Engineer: Which surface of the target does the binder cover?

Analyst: A patch of helix, strand and loop on a GNAT family protein from Enterococcus, including the start of its chain. All structures and outcomes here come from computation, not from measured affinities.

Engineer: The target is: MNISGNRILLRAIEKEDNNLLMTMLNDNEIGEKICGWSFPISSFNQNEWFEKFTNSLKDLKLIIEYENEAVGLIGATNIDLKNGNANIHVKLASKAPKRKGIAFESLNLFCNYLFNEFNLHLVYANILETNIESRGLFEKANFYQEGKSLDRIFKNGKYHNIVHYMKMKTNGE

The starting design, a 65-residue minibinder, is: MRYEDMSANDKLAFKIAMMLYIRYMYRIADGDSEGAIAEAKRAFLKVFNTFPEPMKQLFRDKISQ

Predicted structure:
């Protein structure tokens, strides 16, 4: 199962992607800028197949491939299949080619997939107020700021605000 | 066939099909229009119909539980 654009492939995470994923998780700069991507280890203590599989339906995580190279991760969390909404995350590895529009195209490709194939009503993102690069990306992708939460993140000895972005499915357009 | 033995790509497709199936069931349960229900069914079948028969049967078994 692949979600393909002209330059971008969104695909399942494979075992060979572990080195990339570990590098991205260990990168302090990326880790500090990623609000909402850091999922705590679930208190999910049951290893039974049914509970594990059912809980996995709330999340999607896909590798971003550019020119046959794994360059990042894109996904959705808190997927609400009844009400038709989900929380979107996108993250490029530090080694990803810069200024190629990879994150922008990946975000558009993924959002279009969720709107058109999942028939979701809206998607949203929660971004550290100080993460100007990510905020610019989402604004360029036609996400709109719908609110802000004060002092929700404690990081590096300081409290930080979260800006809430959203994008709704465009009917016929 | 067992879910755990499937490739990563097949596991992703199986997961997506289940998510689409659940959305389709919600459309029915909420009493949505015939058009909205048909569209949700079409979205589900678009993924499900790509499955090899053993994978389809696994899916049928899971939704019957």
């Amino acid at each position: 199962m692949n979600i393909s654009g002209n330059r971008i492939l969104l695909r399942a995470i494979e075992k060979e992607d572990n080195n990339l994923l570990m590098t991205m998780l260990n990168d302090n700069e990326i880790g500090e800028k990623i609000c909402g991507w850091s999922f705590p280890i679930s208190s999910f203590n049951q290893n039974e197949w049914f509970e594990k599989f059912t809980n996995s339906l709330k999340d999607l995580k896909l590798i971003i491939e550019y020119e046959n190279e794994a360059v990042g991760l894109i996904g959705a969390t808190n997927i609400d299949l009844k009400n038709g909404n989900a929380n979107i995350h996108v993250k490029l590895a530090s080694k990803a080619p810069k200024r190629k529009g990879i994150a922008f195209e990946s975000l558009n490709l993924f959002c279009n997939y969720l709107f058109n194939e999942f028939n979701l009503h809206l998607v949203y993102a929660n971004i550290l107020e100080t993460n100007i690069e990510s905020r610019g990306l989402f604004e360029k992708a036609n996400f709109y700021q719908e609110g802000k939460s004060l002092d929700r993140i404690f990081k590096n000895g300081k409290y930080h605000n979260i800006v809430h972005y959203m994008k709704m499915k465009t009917n016929g357009e | 066939m067992r879910y755990e033995d499937m490739s990563a790509n097949d596991k992703l497709a199986f997961k997506i099909a289940m998510m689409l199936y659940i959305r389709y069931m919600y459309r029915i349960a909420d009493g949505d229009s015939e058009g909205a229900i048909a569209e949700a069914k079409r979205a589900f079948l678009k993924v499900f119909n790509t499955f090899p028969e053993p994978m389809k049967q696994l899916f049928r078994d899971k939704i019957s539980q």

What does the first step, Arg27Phe in the binder's helix 1 with Lys62Glu in helix 3, do?

Analyst: Computed binding holds about level, so the starting design remains the current lead. Either side chain at 27 only grazes target Asn119. Glu62 loses the lysine's contact with target Trp49, which therefore seems dispensable.

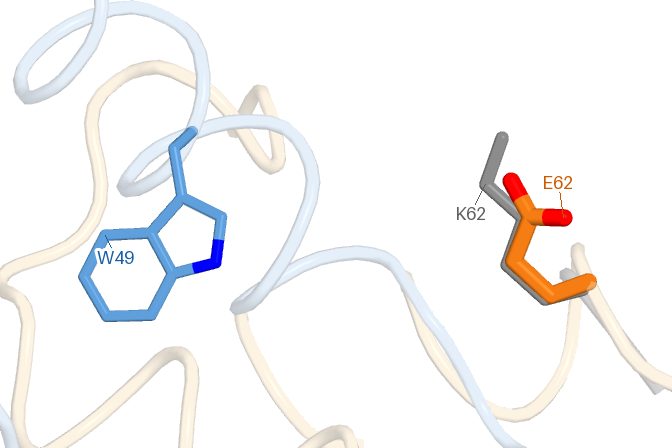
Lys62Glu beside target Trp49, with the old side chain gray, the new one orange and target residues blue. Here and below, any dashes link polar atoms that lie close in one sampled model; the discussion ignores those that don't recur across predictions.

Engineer: What about Met19His, Leu20Val, Arg23Leu and Arg27Thr, all in helix 1?

Analyst: Computed binding goes down sharply, with no reliable placement of the binder. In the current lead, Met19 nestles among target Leu57, Leu60, Ile79, Leu81 and Phe118, and Leu20 touches Phe118. Arg23 hydrogen-bonds to the backbone of target Leu81, Phe118 and Asn119. Polar histidine may suit that greasy site poorly, and leucine cannot make arginine's bonds, but no edit is isolated.

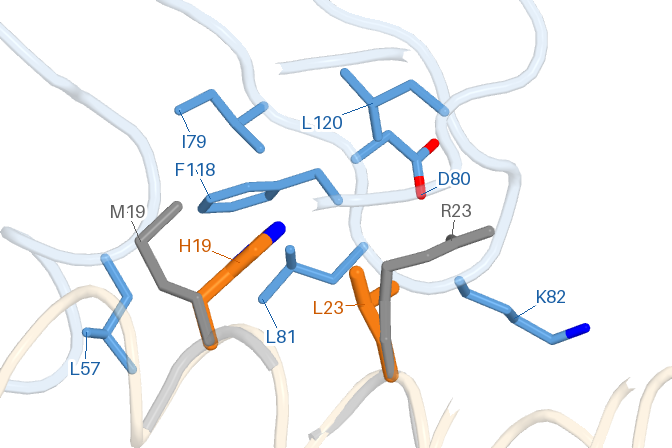
Met19His and Arg23Leu overlaid on the earlier pose, near target Leu57, Leu81 and Phe118.

Engineer: And Lys46Ile alone, in helix 2?

Analyst: Computed binding goes down. Lys46 forms a salt bridge with target Glu117, while isoleucine finds no lasting partner. The charge pairing probably matters.

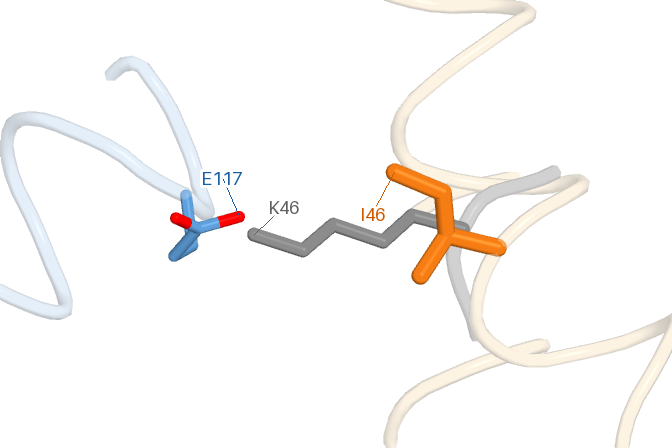
Lys46Ile beside target Glu117.

Engineer: How do Lys15Tyr and Tyr26Gln fare in helix 1?

Analyst: They bring computed binding down and leave the pose uncertain. Lys15 donates hydrogen bonds to the backbone of target Ser56 and Asp59, and Tyr26 rests against target Leu81 and Lys82. Losing either the amine or the ring could be responsible.

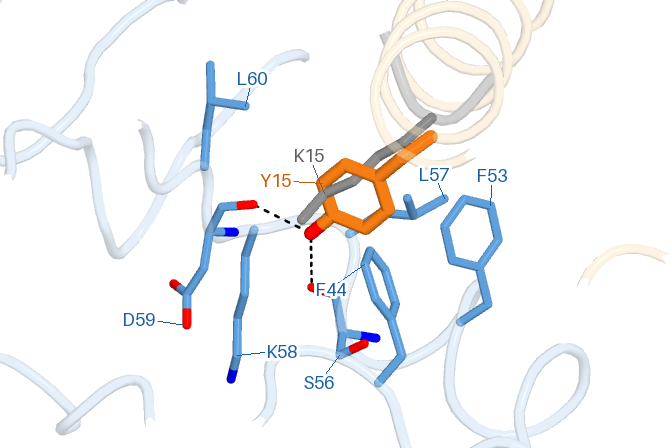
Lys15Tyr among target Phe53, Ser56, Leu57 and Asp59.

Engineer: Take Tyr3Lys and Glu4Asp in the opening loop, with Leu12Val in helix 1 and Lys46Leu.

Analyst: Computed binding goes far down, and the new contacts cannot be read reliably. Originally Tyr3 lies against target Trp49 and Phe53, Glu4 skims Trp49, and Leu12 meets target Met1, Ala12 and Leu62. Removing the charge at 46 again may explain part of the drop.

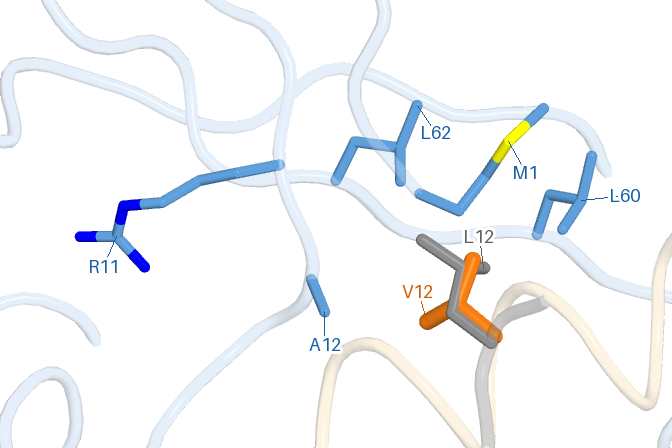
Leu12Val overlaid on the earlier pose, near target Met1, Ala12 and Leu62.

Engineer: What comes of Ile16Val, Met18Phe, Ile22Lys and Tyr26Met along helix 1?

Analyst: Down goes computed binding, without a trustworthy pose. Ile16 contacts target Met1 and Phe118, Met18 contacts target Phe53 and Leu57, and Ile22 and Tyr26 share target Leu81. Reshaping this largely nonpolar face may spoil its fit, though the culprit is unclear.

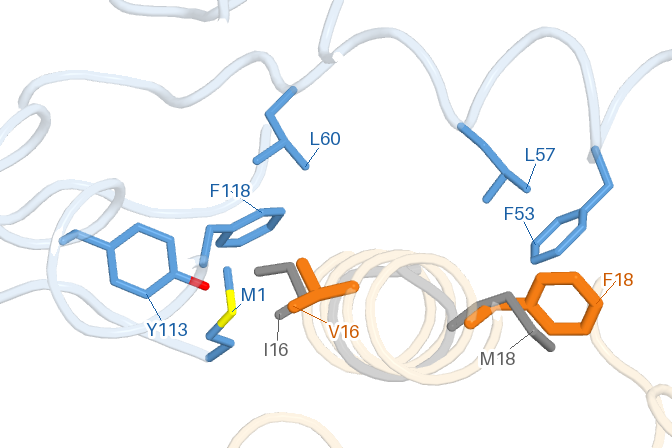
Ile16Val and Met18Phe near target Met1, Phe53, Leu57 and Phe118.

Engineer: And Val47Ala in helix 2?

Analyst: Computed binding goes down, and the binder's position is doubtful. Val47 only brushes target Met1, so the contacts explain little. It may help support the binder's own fold.

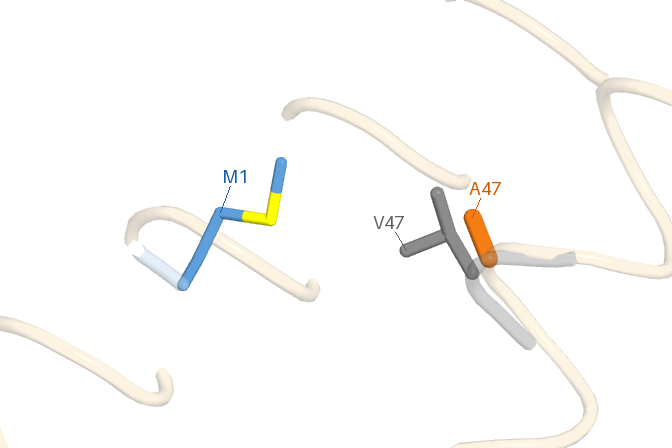
Val47Ala beside target Met1.

Engineer: What does Ala13Trp do in helix 1?

Analyst: Computed binding goes up, making this the current lead. Alanine touches just target Met1. Tryptophan hydrogen-bonds to that residue's backbone and spreads over target Met1, Asn2, Ile3 and Tyr113. Binder Thr50 also gains contact with Met1, while binder Asn9 and Leu12 lose theirs. The large ring apparently covers surface that alanine cannot reach.

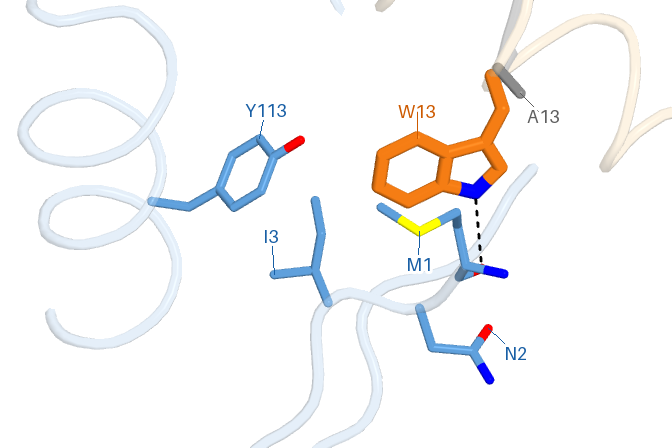
Ala13Trp with target Met1, Asn2, Ile3 and Tyr113.

Engineer: How about Arg27Ser with Ala40Leu in helix 2?

Analyst: That pair sends computed binding steeply down. Both original residues graze target Asn119; serine loses touch and leucine presses against it. Crowding is possible, but these contacts hardly explain so large a fall.

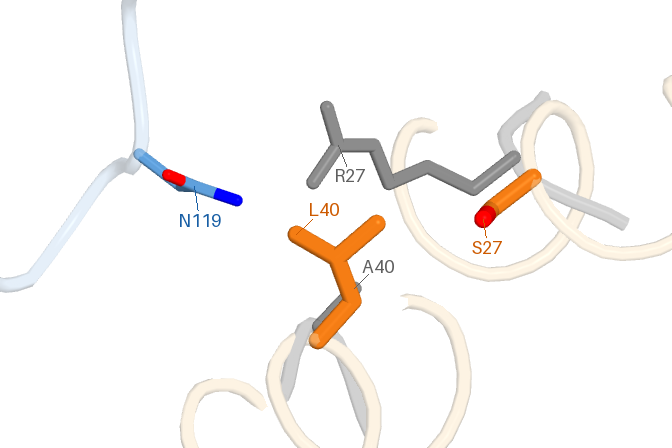
Ala40Leu and Arg27Ser around target Asn119.

Engineer: Consider Leu12Met, Phe14Tyr, Met19Gln and Arg23Ile in helix 1.

Analyst: Computed binding goes down. Positions 12 and 14 keep their partners. Gln19 gains hydrogen bonds to the backbone of target Leu57 and Asp59 but loses target Ile79. Ile23 touches target Leu81 and Phe118 without arginine's hydrogen bonds. Positions 19 and 23 are the likelier causes.

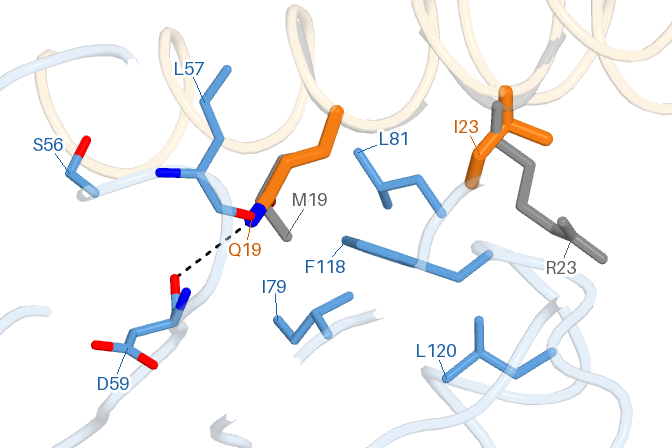
Met19Gln and Arg23Ile near target Leu57, Asp59, Ile79, Leu81 and Phe118.

Engineer: And Ala8Asn with Leu20Glu, also in helix 1?

Analyst: Computed binding goes down a long way, and no dependable pose emerges. Ala8 lightly touches target Ala12, Ile13 and Glu14. Leu20 leans on target Phe118, next to Glu117, so an acid there would plausibly be unwelcome.

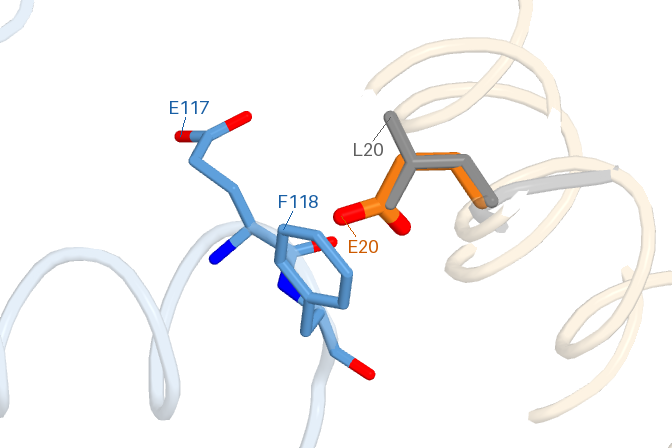
Leu20Glu overlaid on the earlier pose, beside target Glu117 and Phe118.

Engineer: What happens with Leu20Ile and Lys46Arg?

Analyst: Computed binding goes up, and both edits join the current lead. Ile20 keeps target Phe118 and adds Glu117, while Arg46 preserves the salt bridge to Glu117. Binder Arg23 trades a backbone bond from target Phe118 to Lys82. Each edit retains its position's chemistry, perhaps with a better fit, but the credit cannot be divided.

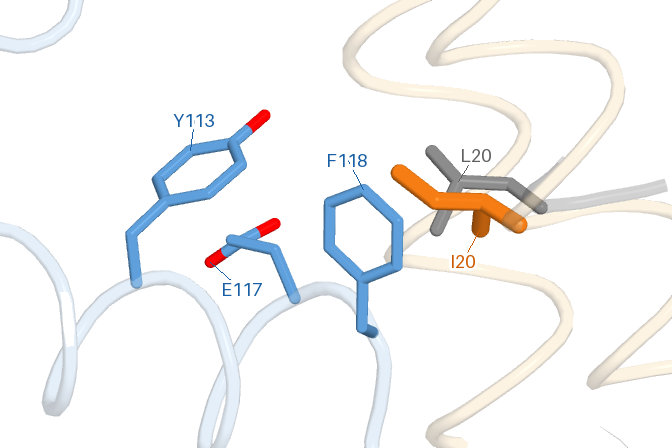
Leu20Ile near target Tyr113, Glu117 and Phe118.

Engineer: What about Ala8Ser?

Analyst: Computed binding is essentially unchanged, and the edit is not kept. Serine replaces alanine's faint contacts with a hydrogen bond to target Glu14, which may merely replace bonds to water.

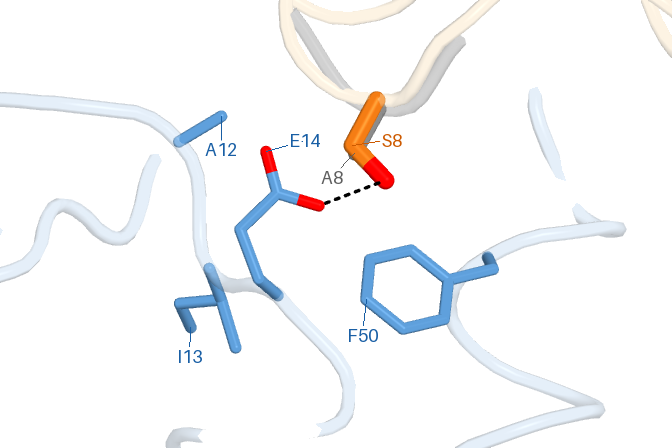
Ala8Ser near target Ala12, Ile13, Glu14 and Phe50.

Engineer: And Ala40Val?

Analyst: Computed binding stays about the same, as does the current lead. Valine sits more firmly against target Asn119, and binder Arg23 gains a hydrogen bond to that residue. Extra contact here seems to add little.

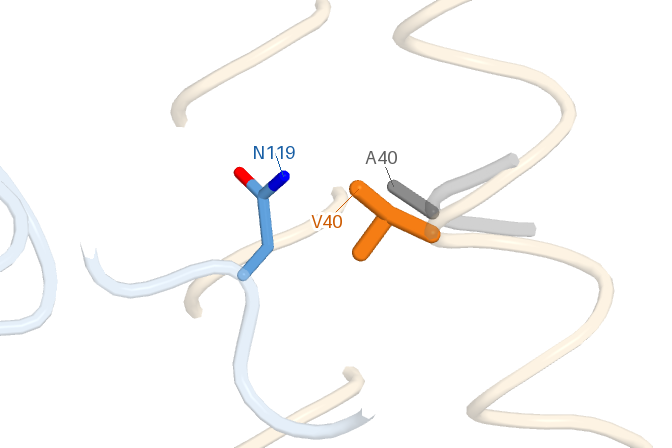
Ala40Val beside target Asn119.

Engineer: Suppose Ala8Ser comes with Ile22Thr and Asp30Leu in helix 1 and Glu39His in helix 2.

Analyst: Computed binding goes up, and all four enter the current lead. Ser8 again bonds to target Glu14, and Thr22 retains target Leu81. Leu30 swaps a salt bridge with target Lys82 for nonpolar contact. His39 hydrogen-bonds to the backbone of target Asn116, where glutamate only skimmed target Asn119 and Lys169. Binder Arg23 regains its bond to Phe118. Since Ser8 alone makes no clear difference, the gain probably needs at least one of the others.

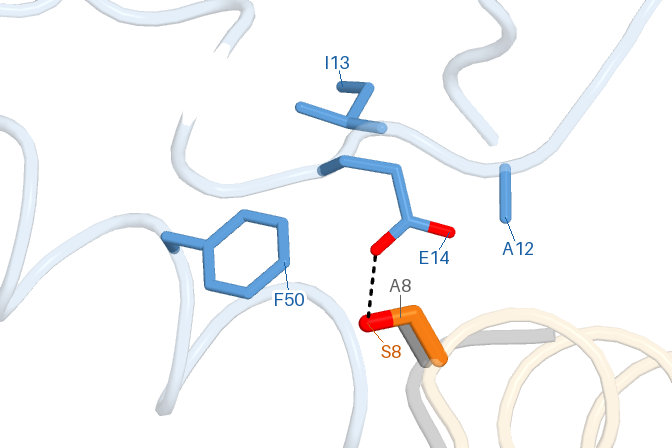
Ala8Ser, as part of this combination, near target Ala12, Ile13, Glu14 and Phe50.

Engineer: How do Leu12Ile and Arg23Leu fare?

Analyst: Computed binding goes down heavily. Ile12 keeps target Ala12 and Leu62 and adds Leu60. Leu23 still touches the target but forfeits hydrogen bonds to the backbone of Leu81, Lys82, Phe118 and Asn119. That is the likely cause, since every variant lacking Arg23 does worse, although each carries other edits too.

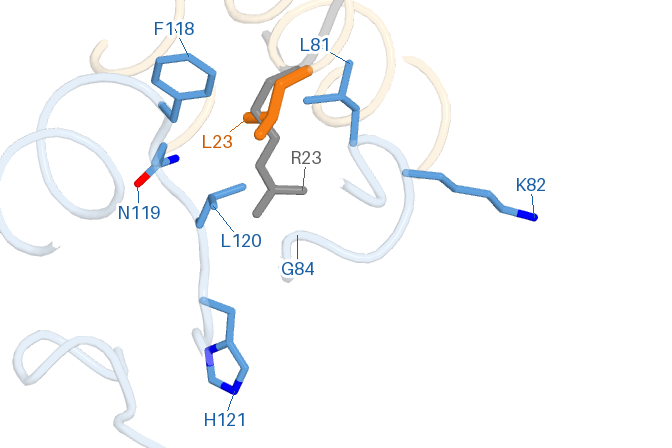
Arg23Leu among target Leu81, Lys82, Phe118 and Asn119.

Engineer: And Ile20Glu?

Analyst: By itself it drives computed binding far down. Glutamate still touches target Phe118 but brings its negative charge close to target Glu117, and binder Ala43 loses contact with Glu117. Repulsion is the natural inference, and it fits the earlier Leu20Glu variant.

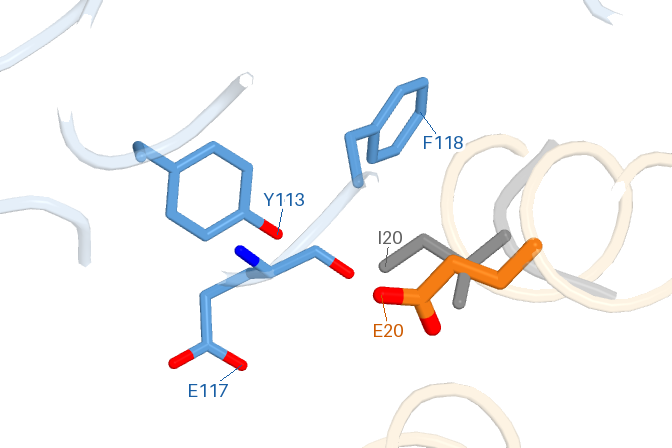
Ile20Glu near target Tyr113, Glu117 and Phe118.

Engineer: Which design comes out best overall?

Analyst: The current lead, carrying Ala8Ser, Ala13Trp, Leu20Ile, Ile22Thr, Asp30Leu, Glu39His and Lys46Arg. Its computed binding is far above the start's, and its interface is predicted with confidence.

Its sequence is: MRYEDMSSNDKLWFKIAMMIYTRYMYRIALGDSEGAIAHAKRAFLRVFNTFPEPMKQLFRDKISQ

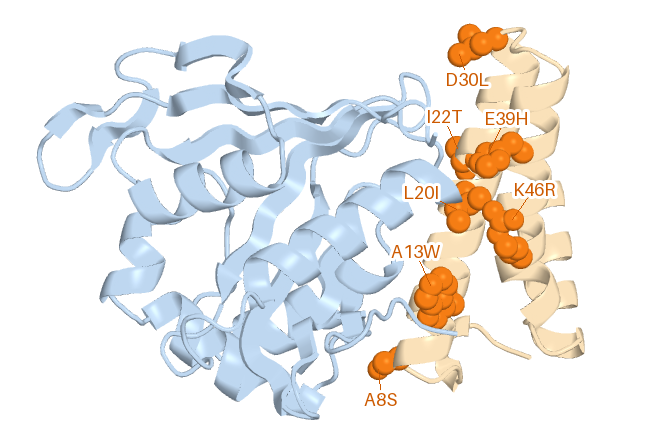
The whole final complex, with the target pale blue, the binder pale orange and side chains that differ from the start as orange spheres.

Engineer: So what does this target want from a binder?

Analyst: The predictions favor a largely nonpolar helix 1 face with polar anchors. The clearest evidence supports tryptophan at binder position 13 over target Met1 and Tyr113, a nonpolar residue at 20 against target Phe118, a positive charge at 46 for target Glu117, and valine rather than alanine at 47.

Combined edits also suggest keeping Arg23 and Lys15 for their bonds to the target's backbone, and Met19 among target Leu57, Ile79 and Leu81. Binder positions 8 and 62 look more forgiving. The predictions argue against an acid at 20 beside target Glu117, and against trading the charged side chains at 23 and 46 for greasy ones.